The difficulty with this site is its mixture. Bulky tryptophans and smaller greasy side chains invite a binder to bury hydrophobic surface, yet acidic residues, a histidine and an arginine sit close by. A binder has to cover the greasy part without bringing the wrong charge to the polar part. The target is an antitoxin Xre/MbcA/ParS-like toxin-binding domain-containing protein from Pseudomonadota, and the binder is an antibody Fv with a heavy chain (HC) and a light chain (LC).

Every structure and every binding effect described here is computed, not measured.

Target sequence: MTSNEDITSLTALVQRMVDESGNPQGFDARAWLDHWLVSAVPALGGRRPLDVLKEPAGLDLLRGVLLNAQSGTFS

Starting binder, HC then LC: VH: QVQLVESGGGVVQPGRSLRLSCAASGFTVSNSVMHWVRQTPDRGLEWVAIIDPVFPSEFYADSVKGRFTISRDNYKNTLYLQMNSLRAEDTAVYFCAREYYSSNEQWGIYYWGQGTLVTVSS VL: DIQMTQSPSTLSASVGDRVTITCRASQSVYDLLAWYQQKPGKAPKLLIYKASNLQTGVPSRFSGSGSGTEFTLTISGLQPDDFVTYYCLQDDTLYTFGQGTKVEIK

The two are predicted to dock like this:
């Protein structure tokens, strides 16, 4: 079961990542996340993030995937 | 006003390389989900590649994987498609496109350029 | 790879007709399917997202339905500008367009 706290936490993370990488004008982090959560993600072995979020430590795994994307990809 | 202008198309021989550019204005490429989509009269639209502002990962259609590379230049606000080992079946009009998301649940590849023609022939 | 099969390839109709175009996915894509219109010499235009949601600015004669593996685009009361080509797109696992349906005037 996906909690509102988990969704809020992930939304804030996505928004911060876009804020830090450039001009966020016109970017809706919650809308981006809602689409990402239900899409098959290759970095998760083709699993949907929403299904991963239901697992123990799923939030930590998803946060790790997102945070790894931040760590030097914008050179 | 959001605008996408593709360039760099032309006639090339099979096995050669070509780089397409997509100059963007009215938005920041580095903060956008960007695509290349190609089209031929007989096969219609075919998705080619995506680059995402959240992830470092780029993704490709199987037909181009290992041969094409999508990239961007934040300083020039420009999206690129590097096309290596070109084949006759890569002949197409190539569109640059931007996904648009809003809090009103508008999802999809919404903004498109007018395309640039790539012809791969001997 | 998810395969998208669009039918018919060509459809003949008259102004005012109701027509239906179908897309079938090789596996479930849930409701993650979009419909595009393309006029000759122009870039595609988004009509429908998430199977049934009408994009802002698109006339209400366009509607979409379906989920899982089978989807339809319906145009009720064809207008002269509607005699163009339509594509479906799945965006569940990467992106796959259908082959397109050309709507021609009878």
């Amino acid at each position: 079961m996906t909690s509102n706290e988990d969704i809020t936490s992930l939304t804030a993370l996505v928004q911060r990542m876009v804020d830090e990488s450039g001009n966020p004008q016109g970017f809706d982090a919650r809308a981006w996340l809602d689409h990402w959560l239900v899409s098959a993600v290759p970095a998760l072995g083709g699993r949907r993030p929403l299904d991963v979020l239901k697992e123990p430590a799923g939030l930590d795994l998803l946060r790790g995937v997102l945070l790894n994307a931040q760590s030097g990809t914008f050179s | 006003q959001v605008q996408l202008v593709e360039s760099g198309g032309g006639v090339v021989q099979p096995g050669r390389s070509l780089r397409l550019s997509c100059a963007a204005s009215g938005f920041t490429v580095s903060n956008s989900v960007m695509h290349w989509v190609r089209q031929t009269p007989d096969r219609g639209l075919e998705w080619v590649a995506i680059i995402d502002p959240v992830f470092p990962s780029e993704f490709y259609a199987d037909s181009v994987k290992g041969r094409f590379t999508i990239s961007r230049d934040n300083y020039k606000n420009t999206l690129y498609l590097q096309m290596n080992s070109l084949r006759a079946e890569d002949t197409a009009v190539y569109f640059c496109a931007r996904e648009y998301y809003s809090s009103n649940e508008q999802w999809g590849i919404y903004y498109w350029g007018q395309g640039t023609l790539v012809t791969v022939s001997s | 790879d998810i395969q998208m099969t669009q039918s018919p390839s060509t459809l003949s109709a008259s102004v005012g007709d109701r027509v239906t175009i179908t897309c079938r996915a090789s596996q479930s894509v849930y409701d993650l399917l979009a419909w595009y219109q393309q006029k000759p010499g122009k870039a595609p235009k988004l009509l429908i997202y998430k199977a049934s949601n009408l994009q802002t600015g698109v006339p209400s004669r366009f509607s979409g339905s379906g989920s899982g593996t089978e989807f339809t685009l319906t145009i009720s009361g064809l207008q002269p500008d509607d005699f163009v080509t339509y594509y479906c797109l799945q965006d569940d696992t990467l992106y796959t367009f259908g082959q397109g349906t050309k709507v021609e005037i009878k």

Residues are numbered sequentially along each chain, not by an antibody scheme. The starting binder has no placement on the target that the model trusts, so its contacts cannot be described. Each mutant is compared with the working design, the best one so far.

## Mutant 1: HC Glu99→Gln / LC Asp92→Tyr

Predicted affinity is far higher with this pair of edits, and the mutant becomes the working design. HC Gln99, in the third heavy loop, only grazes the target's His35. LC Tyr92, in the third light loop, lies against the target's Val38, Ser39, Ala40 and Arg48, and its backbone hydrogen-bonds with that of Ala40. Tyrosine probably helps by offering an aromatic surface that aspartate lacks, but the two edits arrive together and the gain cannot be divided between them.

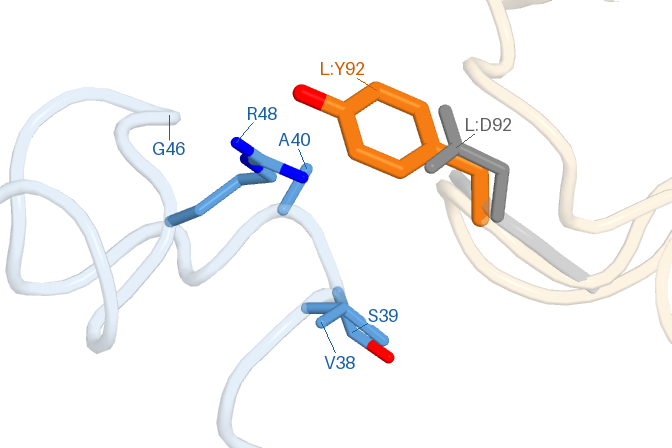
LC Asp92→Tyr beside the target's Val38, Ser39, Ala40, Gly46 and Arg48; the old side chain is gray, the new one orange and the target's residues blue. Each close-up shows one of several predicted models, with close polar atoms joined by dashes; the text counts only contacts that most of the models share.

## Mutant 2: HC Phe55→Thr

Predicted binding is essentially unchanged, and the working design stays as it was. HC Phe55, in the second heavy loop, rests on the target's Trp32, Trp36, Leu66 and Ala69; Thr55 keeps only Ala69. Elsewhere, LC Leu32 gains contact with the target's Ser39. Losing so much aromatic contact would be expected to cost something, so the contacts don't explain this result.

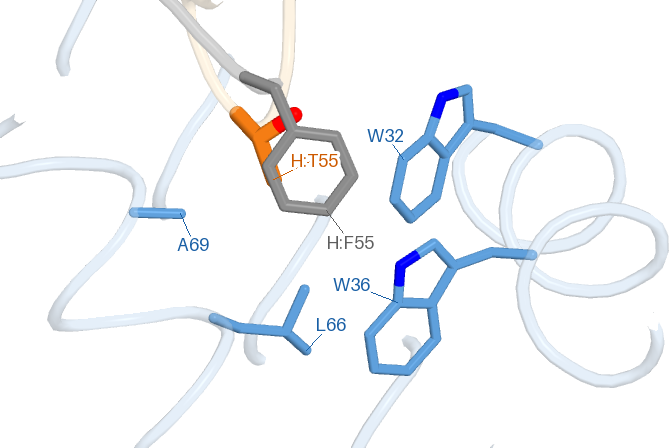
HC Phe55→Thr beside the target's Trp32, Trp36, Leu66 and Ala69.

## Mutant 3: HC Pro56→Asn / HC Glu105→Lys / HC Trp107→Leu / LC Tyr92→Trp

The modelled interaction gets much weaker, and these edits are dropped. In the working design, HC Pro56 touches the target's Ala69 and Gln70. HC Glu105 lies against Asp34 despite their like charges, and HC Trp107 covers Asp34, His35 and Val38. LC Tyr92 holds its patch around Ala40. With all four replaced, the model no longer settles on a placement. Leucine has less surface than tryptophan, which may contribute, but nothing here separates the four edits.

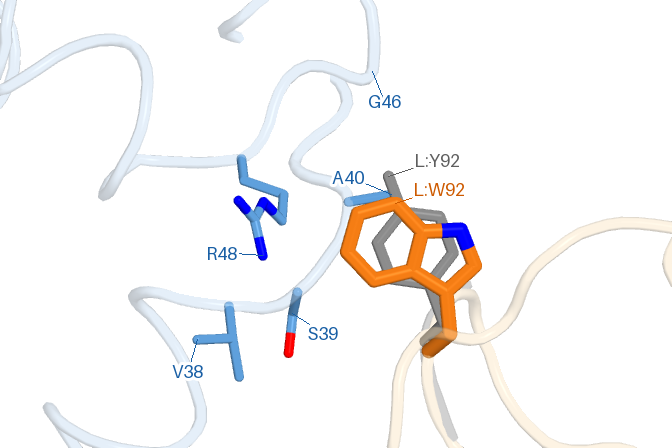
LC Tyr92→Trp beside the target's Val38, Ser39, Ala40, Gly46 and Arg48.

## Mutant 4: HC Trp107→Ser / LC Leu32→Tyr

Predicted affinity is far lower, so the working design is kept. HC Trp107, in the third heavy loop, sits on the target's Asp34, His35 and Val38, while LC Leu32, in the first light loop, meets Val38 from the other chain. The mutant has no trusted placement in which to look for replacements. Serine is small and polar and probably cannot stand in for tryptophan's broad surface, though the LC edit may share the blame.

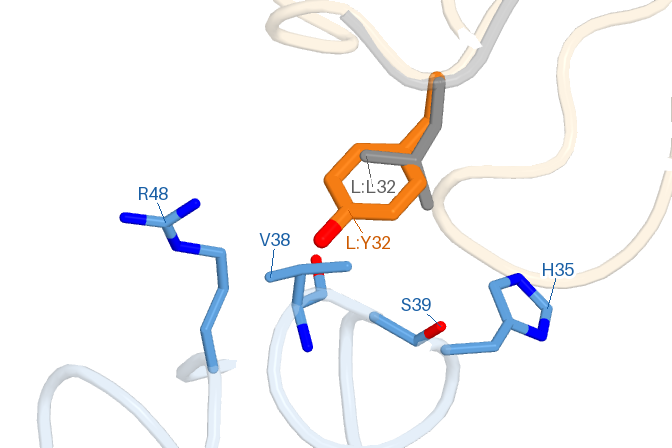
LC Leu32→Tyr, laid onto the earlier design's pose, beside the target's His35, Val38, Ser39 and Arg48.

## Mutant 5: HC Ser103→Pro / LC Tyr92→Asn

Predicted binding is greatly reduced, and neither edit is carried forward. HC Pro103 grazes the same target residues as Ser103 did: Asp28, Ala31 and Asp34. LC Asn92 keeps the backbone hydrogen bond with Ala40 but loses the side-chain contact with Val38, Ser39, Ala40 and Arg48. LC Asp91 also exchanges its backbone hydrogen bond to His35 for one from its side chain. The likeliest cost is asparagine's smaller, non-aromatic surface, although the proline is not cleared.

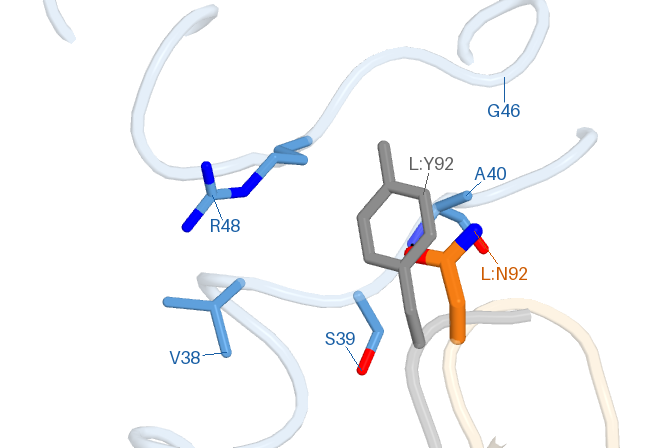
LC Tyr92→Asn beside the target's Val38, Ser39, Ala40, Gly46 and Arg48.

## Mutant 6: HC Val54→Ala / HC Ser103→Thr

The modelled interaction becomes far weaker, and the working design stands. HC Val54, in the second heavy loop, touches the target's Phe27 and Trp32; Ala54 retains only Trp32. HC Thr103 still grazes Asp28 and Ala31 but no longer Asp34, and HC Asn31 loses its contact with Phe27. Alanine buries less greasy surface than valine, a plausible part of the loss, but the edits are not separated.

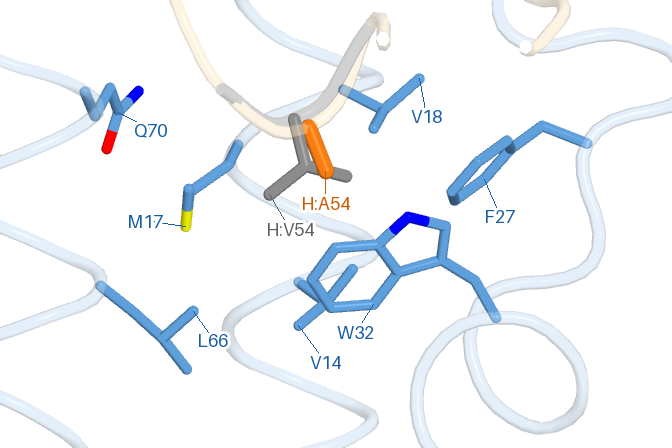
HC Val54→Ala beside the target's Val14, Met17, Val18, Phe27, Trp32, Leu66 and Gln70.

## Mutant 7: HC Pro53→Tyr / HC Tyr101→Leu / LC Tyr30→Pro / LC Leu32→Ile

Predicted affinity drops by a large margin, and all four edits are set aside. HC Tyr53 touches the target's Val18 where Pro53 met Phe27. HC Leu101 still reaches Ala31, Trp32 and His35, as Tyr101 did, and LC Ile32 still meets Val38. LC Pro30 only grazes Arg48, which Tyr30 covered. HC Asn31 and HC Asp52 lose their contacts with Phe27 and Trp32, and HC Glu105 no longer sits near Asp34. Leucine lacks tyrosine's ring and hydroxyl, one possible cause among four edits.

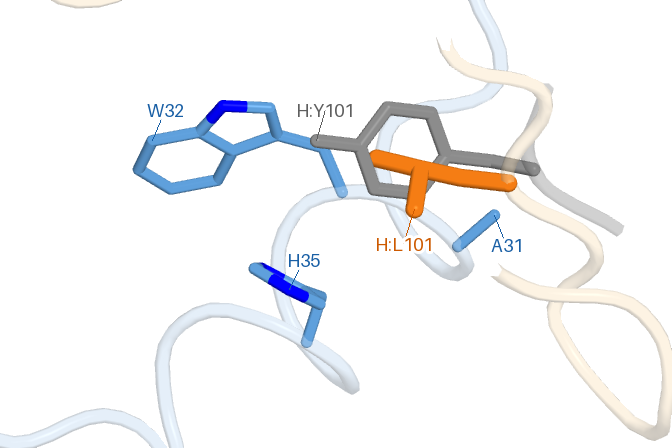
HC Tyr101→Leu beside the target's Ala31, Trp32 and His35.

## Mutant 8: LC Tyr92→Arg

With this single edit, predicted binding is greatly reduced, and Tyr92 stays. It had lain against the target's Val38, Ser39, Ala40 and Arg48, with a backbone hydrogen bond to Ala40; the mutant has no trusted placement. Arginine probably suits this spot badly because it brings a positive charge towards the target's own Arg48.

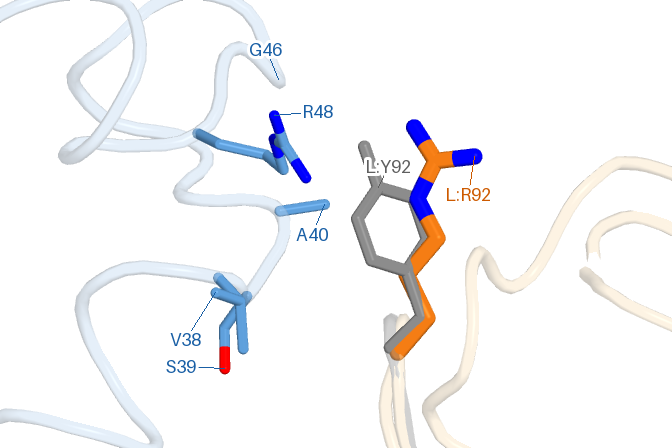
LC Tyr92→Arg beside the target's Val38, Ser39, Ala40, Gly46 and Arg48.

## Mutant 9: HC Ser102→Asn

Predicted binding is about the same, and the edit is not carried forward. In the third heavy loop, Ser102 grazes the target's Ala31 and Asp34, while Asn102 grazes Asp28 and Ala31. Both side chains are polar and uncharged, and neither makes more than slight contact, which fits the small effect.

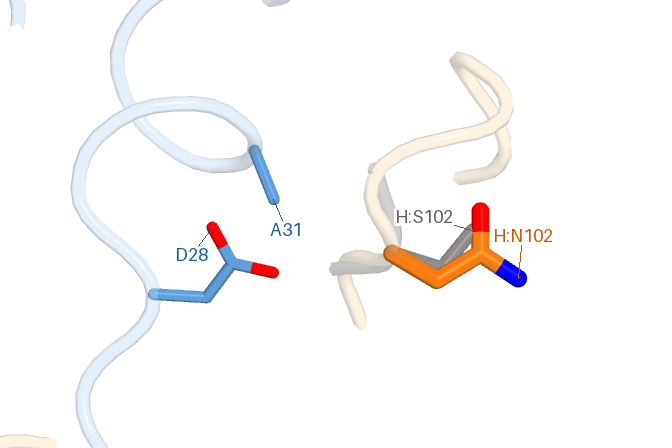
HC Ser102→Asn beside the target's Asp28 and Ala31.

## Mutant 10: HC Phe55→Tyr / LC Asp91→Gly

The modelled interaction gets far weaker, and the working design is unchanged. HC Phe55 rests on the target's Trp32, Trp36, Leu66 and Ala69, and LC Asp91 makes a backbone hydrogen bond to His35. Neither contact can be traced in the mutant, which has no settled placement. Tyrosine's hydroxyl may be unwelcome on such a greasy patch, but the glycine edit could matter as much.

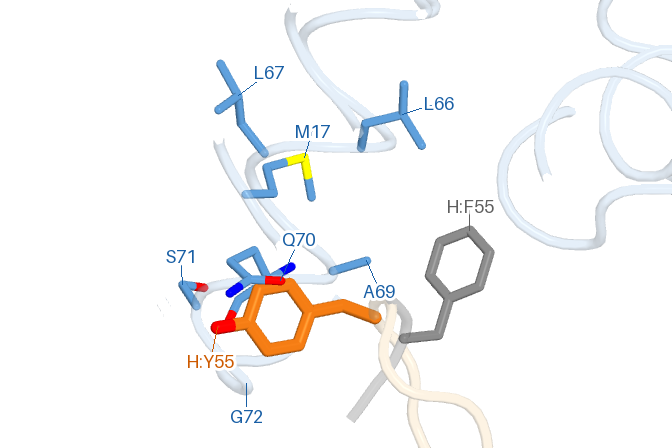
HC Phe55→Tyr, laid onto the earlier design's pose, beside the target's Met17, Leu66, Leu67, Ala69, Gln70, Ser71 and Gly72.

## Mutant 11: LC Tyr92→Trp

Predicted affinity is lower, and Tyr92 remains in the working design. Trp92 keeps every contact of its predecessor: Val38, Ser39, Ala40 and Arg48 on the target, plus the backbone hydrogen bond with Ala40. What disappears is the neighboring backbone hydrogen bond from LC Asp91 to His35. Perhaps the bulkier ring disturbs its neighbor.

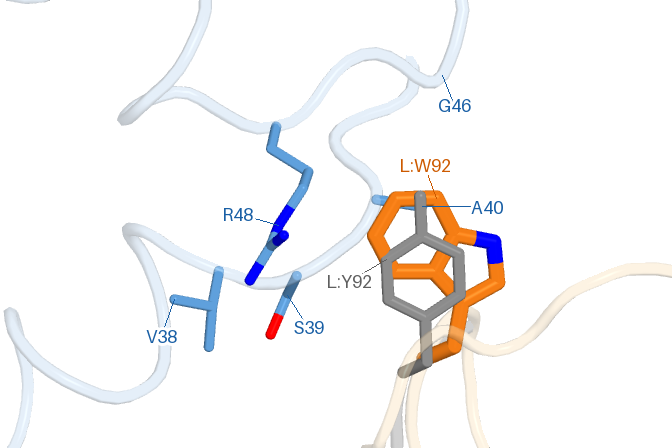
LC Tyr92→Trp beside the target's Val38, Ser39, Ala40, Gly46 and Arg48.

## Mutant 12: LC Thr93→Ser

Predicted binding is improved, and this mutant becomes the working design. Residue 93, in the third light loop, grazes the target's Ala40 both before and after the edit. The two side chains differ by one methyl group, and the contacts don't account for the gain.

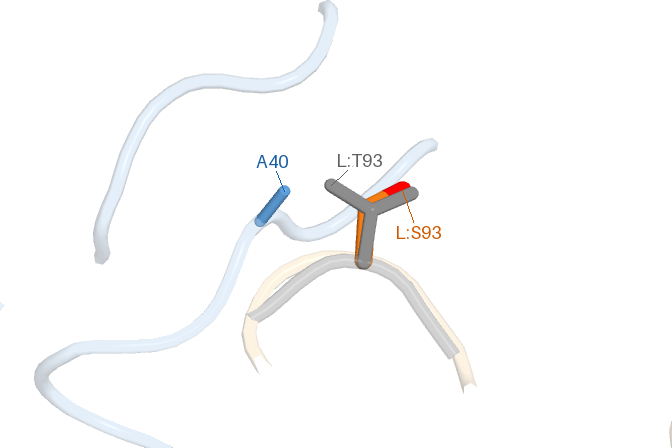
LC Thr93→Ser beside the target's Ala40.

## Mutant 13: HC Phe55→Pro / LC Asp91→Glu

Predicted affinity is far lower, and both edits are dropped. HC Pro55 keeps the target's Trp32, Leu66 and Ala69 but loses Trp36. LC Glu91 grazes His35 and Ser39 without the backbone hydrogen bond to His35. Nearby, HC Val54 gives up its packing against Trp32 for a backbone hydrogen bond to it and a contact with Val18, while HC Pro53 loses Phe27 and HC Pro56 loses Ala69. Proline's smaller, non-aromatic surface may contribute, but the edits stay entangled.

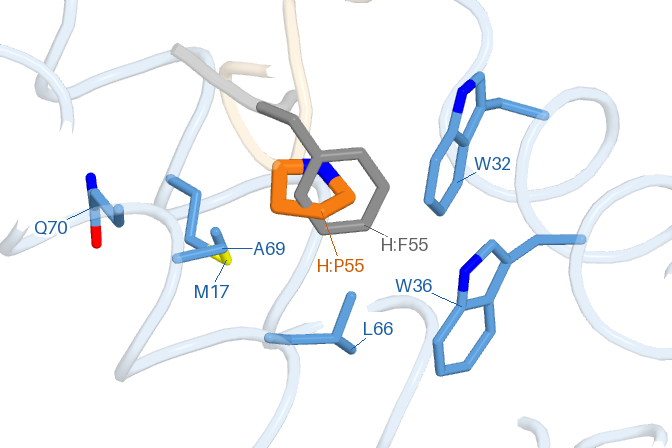
HC Phe55→Pro beside the target's Met17, Trp32, Trp36, Leu66, Ala69 and Gln70.

## Mutant 14: HC Phe55→Leu / HC Pro56→Arg / HC Ser57→Gln / HC Glu105→Gly

The modelled interaction gets stronger, and all four edits enter the working design. The binder's placement shifts. HC Leu55 holds the target's Trp32 and Ala69, giving up Trp36 and Leu66; Arg56 keeps Gln70 but not Ala69; Gln57 newly grazes Ala69. HC Gly105 only grazes Ala31 and Asp34. HC Asn31 loses its side-chain hydrogen bonds to the backbones of Asn23 and Gln25 and swaps Phe27 for Val18, while LC Asp91 now packs against His35. Removing Glu105's negative charge from beside Asp34 probably eases repulsion, though the gain belongs to the group.

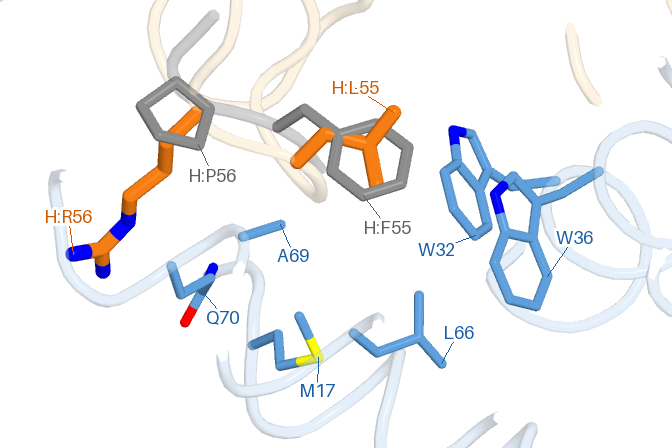
HC Phe55→Leu and HC Pro56→Arg beside the target's Met17, Trp32, Trp36, Leu66, Ala69 and Gln70.

## Mutant 15: HC Ser103→Thr / HC Tyr110→Lys

Predicted binding is roughly unchanged, and the working design is retained. HC residue 103 grazes the target's Asp28 with either side chain, and residue 110 has no lasting contact with either. HC Val54 gains Met17. Edits at such lightly used positions would be expected to matter little.

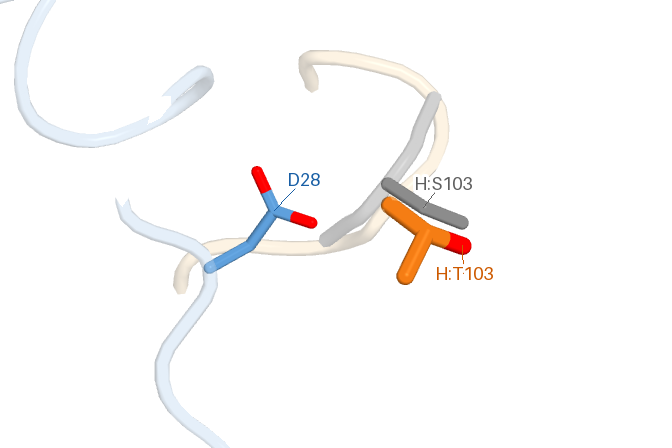
HC Ser103→Thr beside the target's Asp28.

## Mutant 16: LC Leu32→Val / LC Tyr95→Lys

The modelled interaction gets weaker, and neither edit is kept. LC Val32 still meets the target's Val38, and Lys95 still grazes His35, as Tyr95 did. HC Asn31 trades Val18 for a side-chain hydrogen bond to the backbone of Asn23, and LC Asp91 gains a hydrogen bond to His35. These contacts don't explain the loss; valine's smaller surface is one possibility.

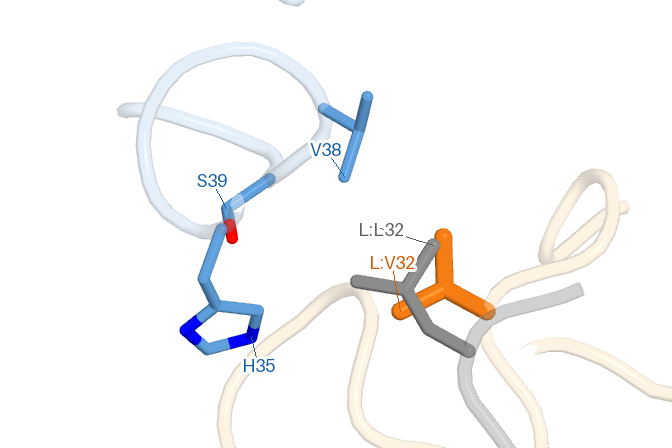
LC Leu32→Val beside the target's His35, Val38 and Ser39.

## Mutant 17: HC Asn31→Pro / HC Arg56→His

Predicted affinity stays about level, and the working design is not replaced. HC Asn31, in the first heavy loop, sits against the target's Val18; Pro31 merely grazes Val18, Asn23 and Phe27. HC His56 covers Gln70 just as Arg56 did, which may be why that exchange is tolerated.

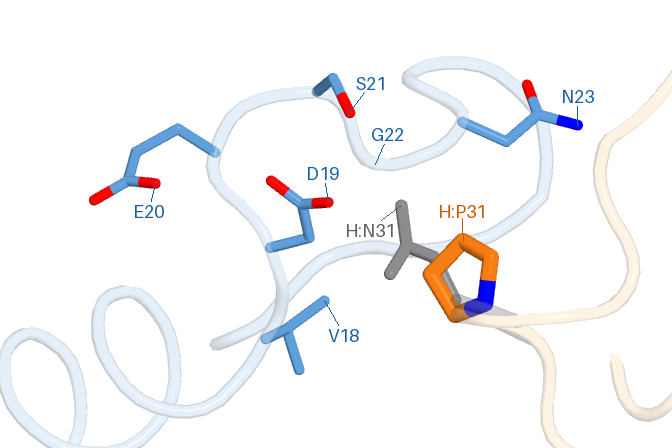
HC Asn31→Pro beside the target's Val18, Asp19, Glu20, Ser21, Gly22 and Asn23.

## Mutant 18: HC Leu55→Ala / HC Tyr101→Val / HC Gln106→Arg / LC Tyr92→Phe

Predicted binding is greatly reduced, and all four edits are rejected. HC Tyr101 had made backbone hydrogen bonds with the target's Gly26 and Asp28, another hydrogen bond to His35, and contacts with Phe27, Ala31, Trp32 and His35. HC Leu55 had covered Trp32 and Ala69, HC Gln106 had grazed Ala31, and LC Tyr92 had held its usual patch. The mutant has no trusted placement. Valine offers neither ring nor hydroxyl, a likely handicap at 101, but the edits cannot be judged separately.

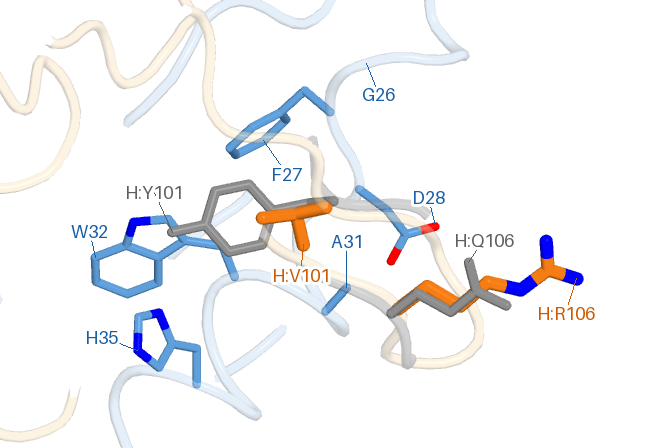
HC Tyr101→Val and HC Gln106→Arg, laid onto the earlier design's pose, beside the target's Gly26, Phe27, Asp28, Ala31, Trp32 and His35.

## The best design and what the target wants

The best design overall is Mutant 14, which also carries the edits kept from Mutants 1 and 12. Its predicted affinity is far higher than the starting binder's, and its modelled placement is confident.

Final binder, HC then LC: VH: QVQLVESGGGVVQPGRSLRLSCAASGFTVSNSVMHWVRQTPDRGLEWVAIIDPVLRQEFYADSVKGRFTISRDNYKNTLYLQMNSLRAEDTAVYFCARQYYSSNGQWGIYYWGQGTLVTVSS VL: DIQMTQSPSTLSASVGDRVTITCRASQSVYDLLAWYQQKPGKAPKLLIYKASNLQTGVPSRFSGSGSGTEFTLTISGLQPDDFVTYYCLQDYSLYTFGQGTKVEIK

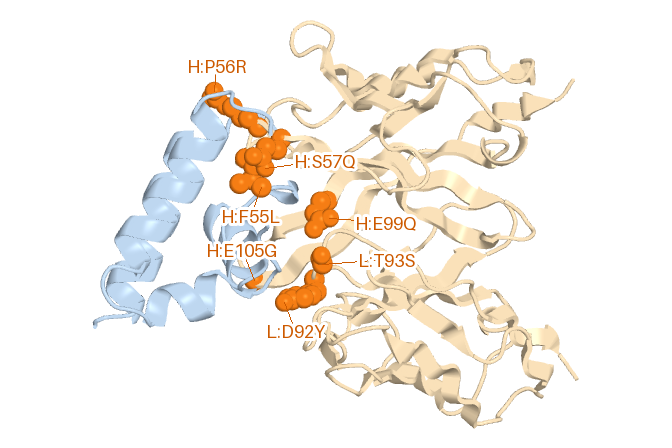
The whole final complex, with the target pale blue, the binder pale orange and the side chains that differ from the start shown as orange spheres.

The clearest lesson is at LC 92, where the predictions favor tyrosine. Arginine and tryptophan each do worse there alone, and asparagine and phenylalanine do worse in company with other edits. Avoid positive charge beside the target's Arg48, and don't assume that a larger ring is better.

In the heavy chain, the predictions favor large aromatics at 101 (tyrosine) and 107 (tryptophan), and valine at 54, against the target's mix of greasy and polar residues. Smaller replacements at these positions all appear in much weaker mutants, but always alongside other edits. The same doubt covers leucine at LC 32 and aspartate at LC 91, beside Val38 and His35.

HC 55 is less strict: threonine matches phenylalanine, and leucine belongs to an improved group, while tyrosine, proline and alanine appear only in much weaker combinations. At HC 56, arginine or histidine can cover Gln70. Near Asp34, it seems prudent to avoid negative charge at HC 105, though lysine there came within a failed group and glycine within a successful one. Lightly touching positions such as HC 102 tolerate change, yet LC Thr93→Ser shows that a slight contact can still accompany a predicted gain.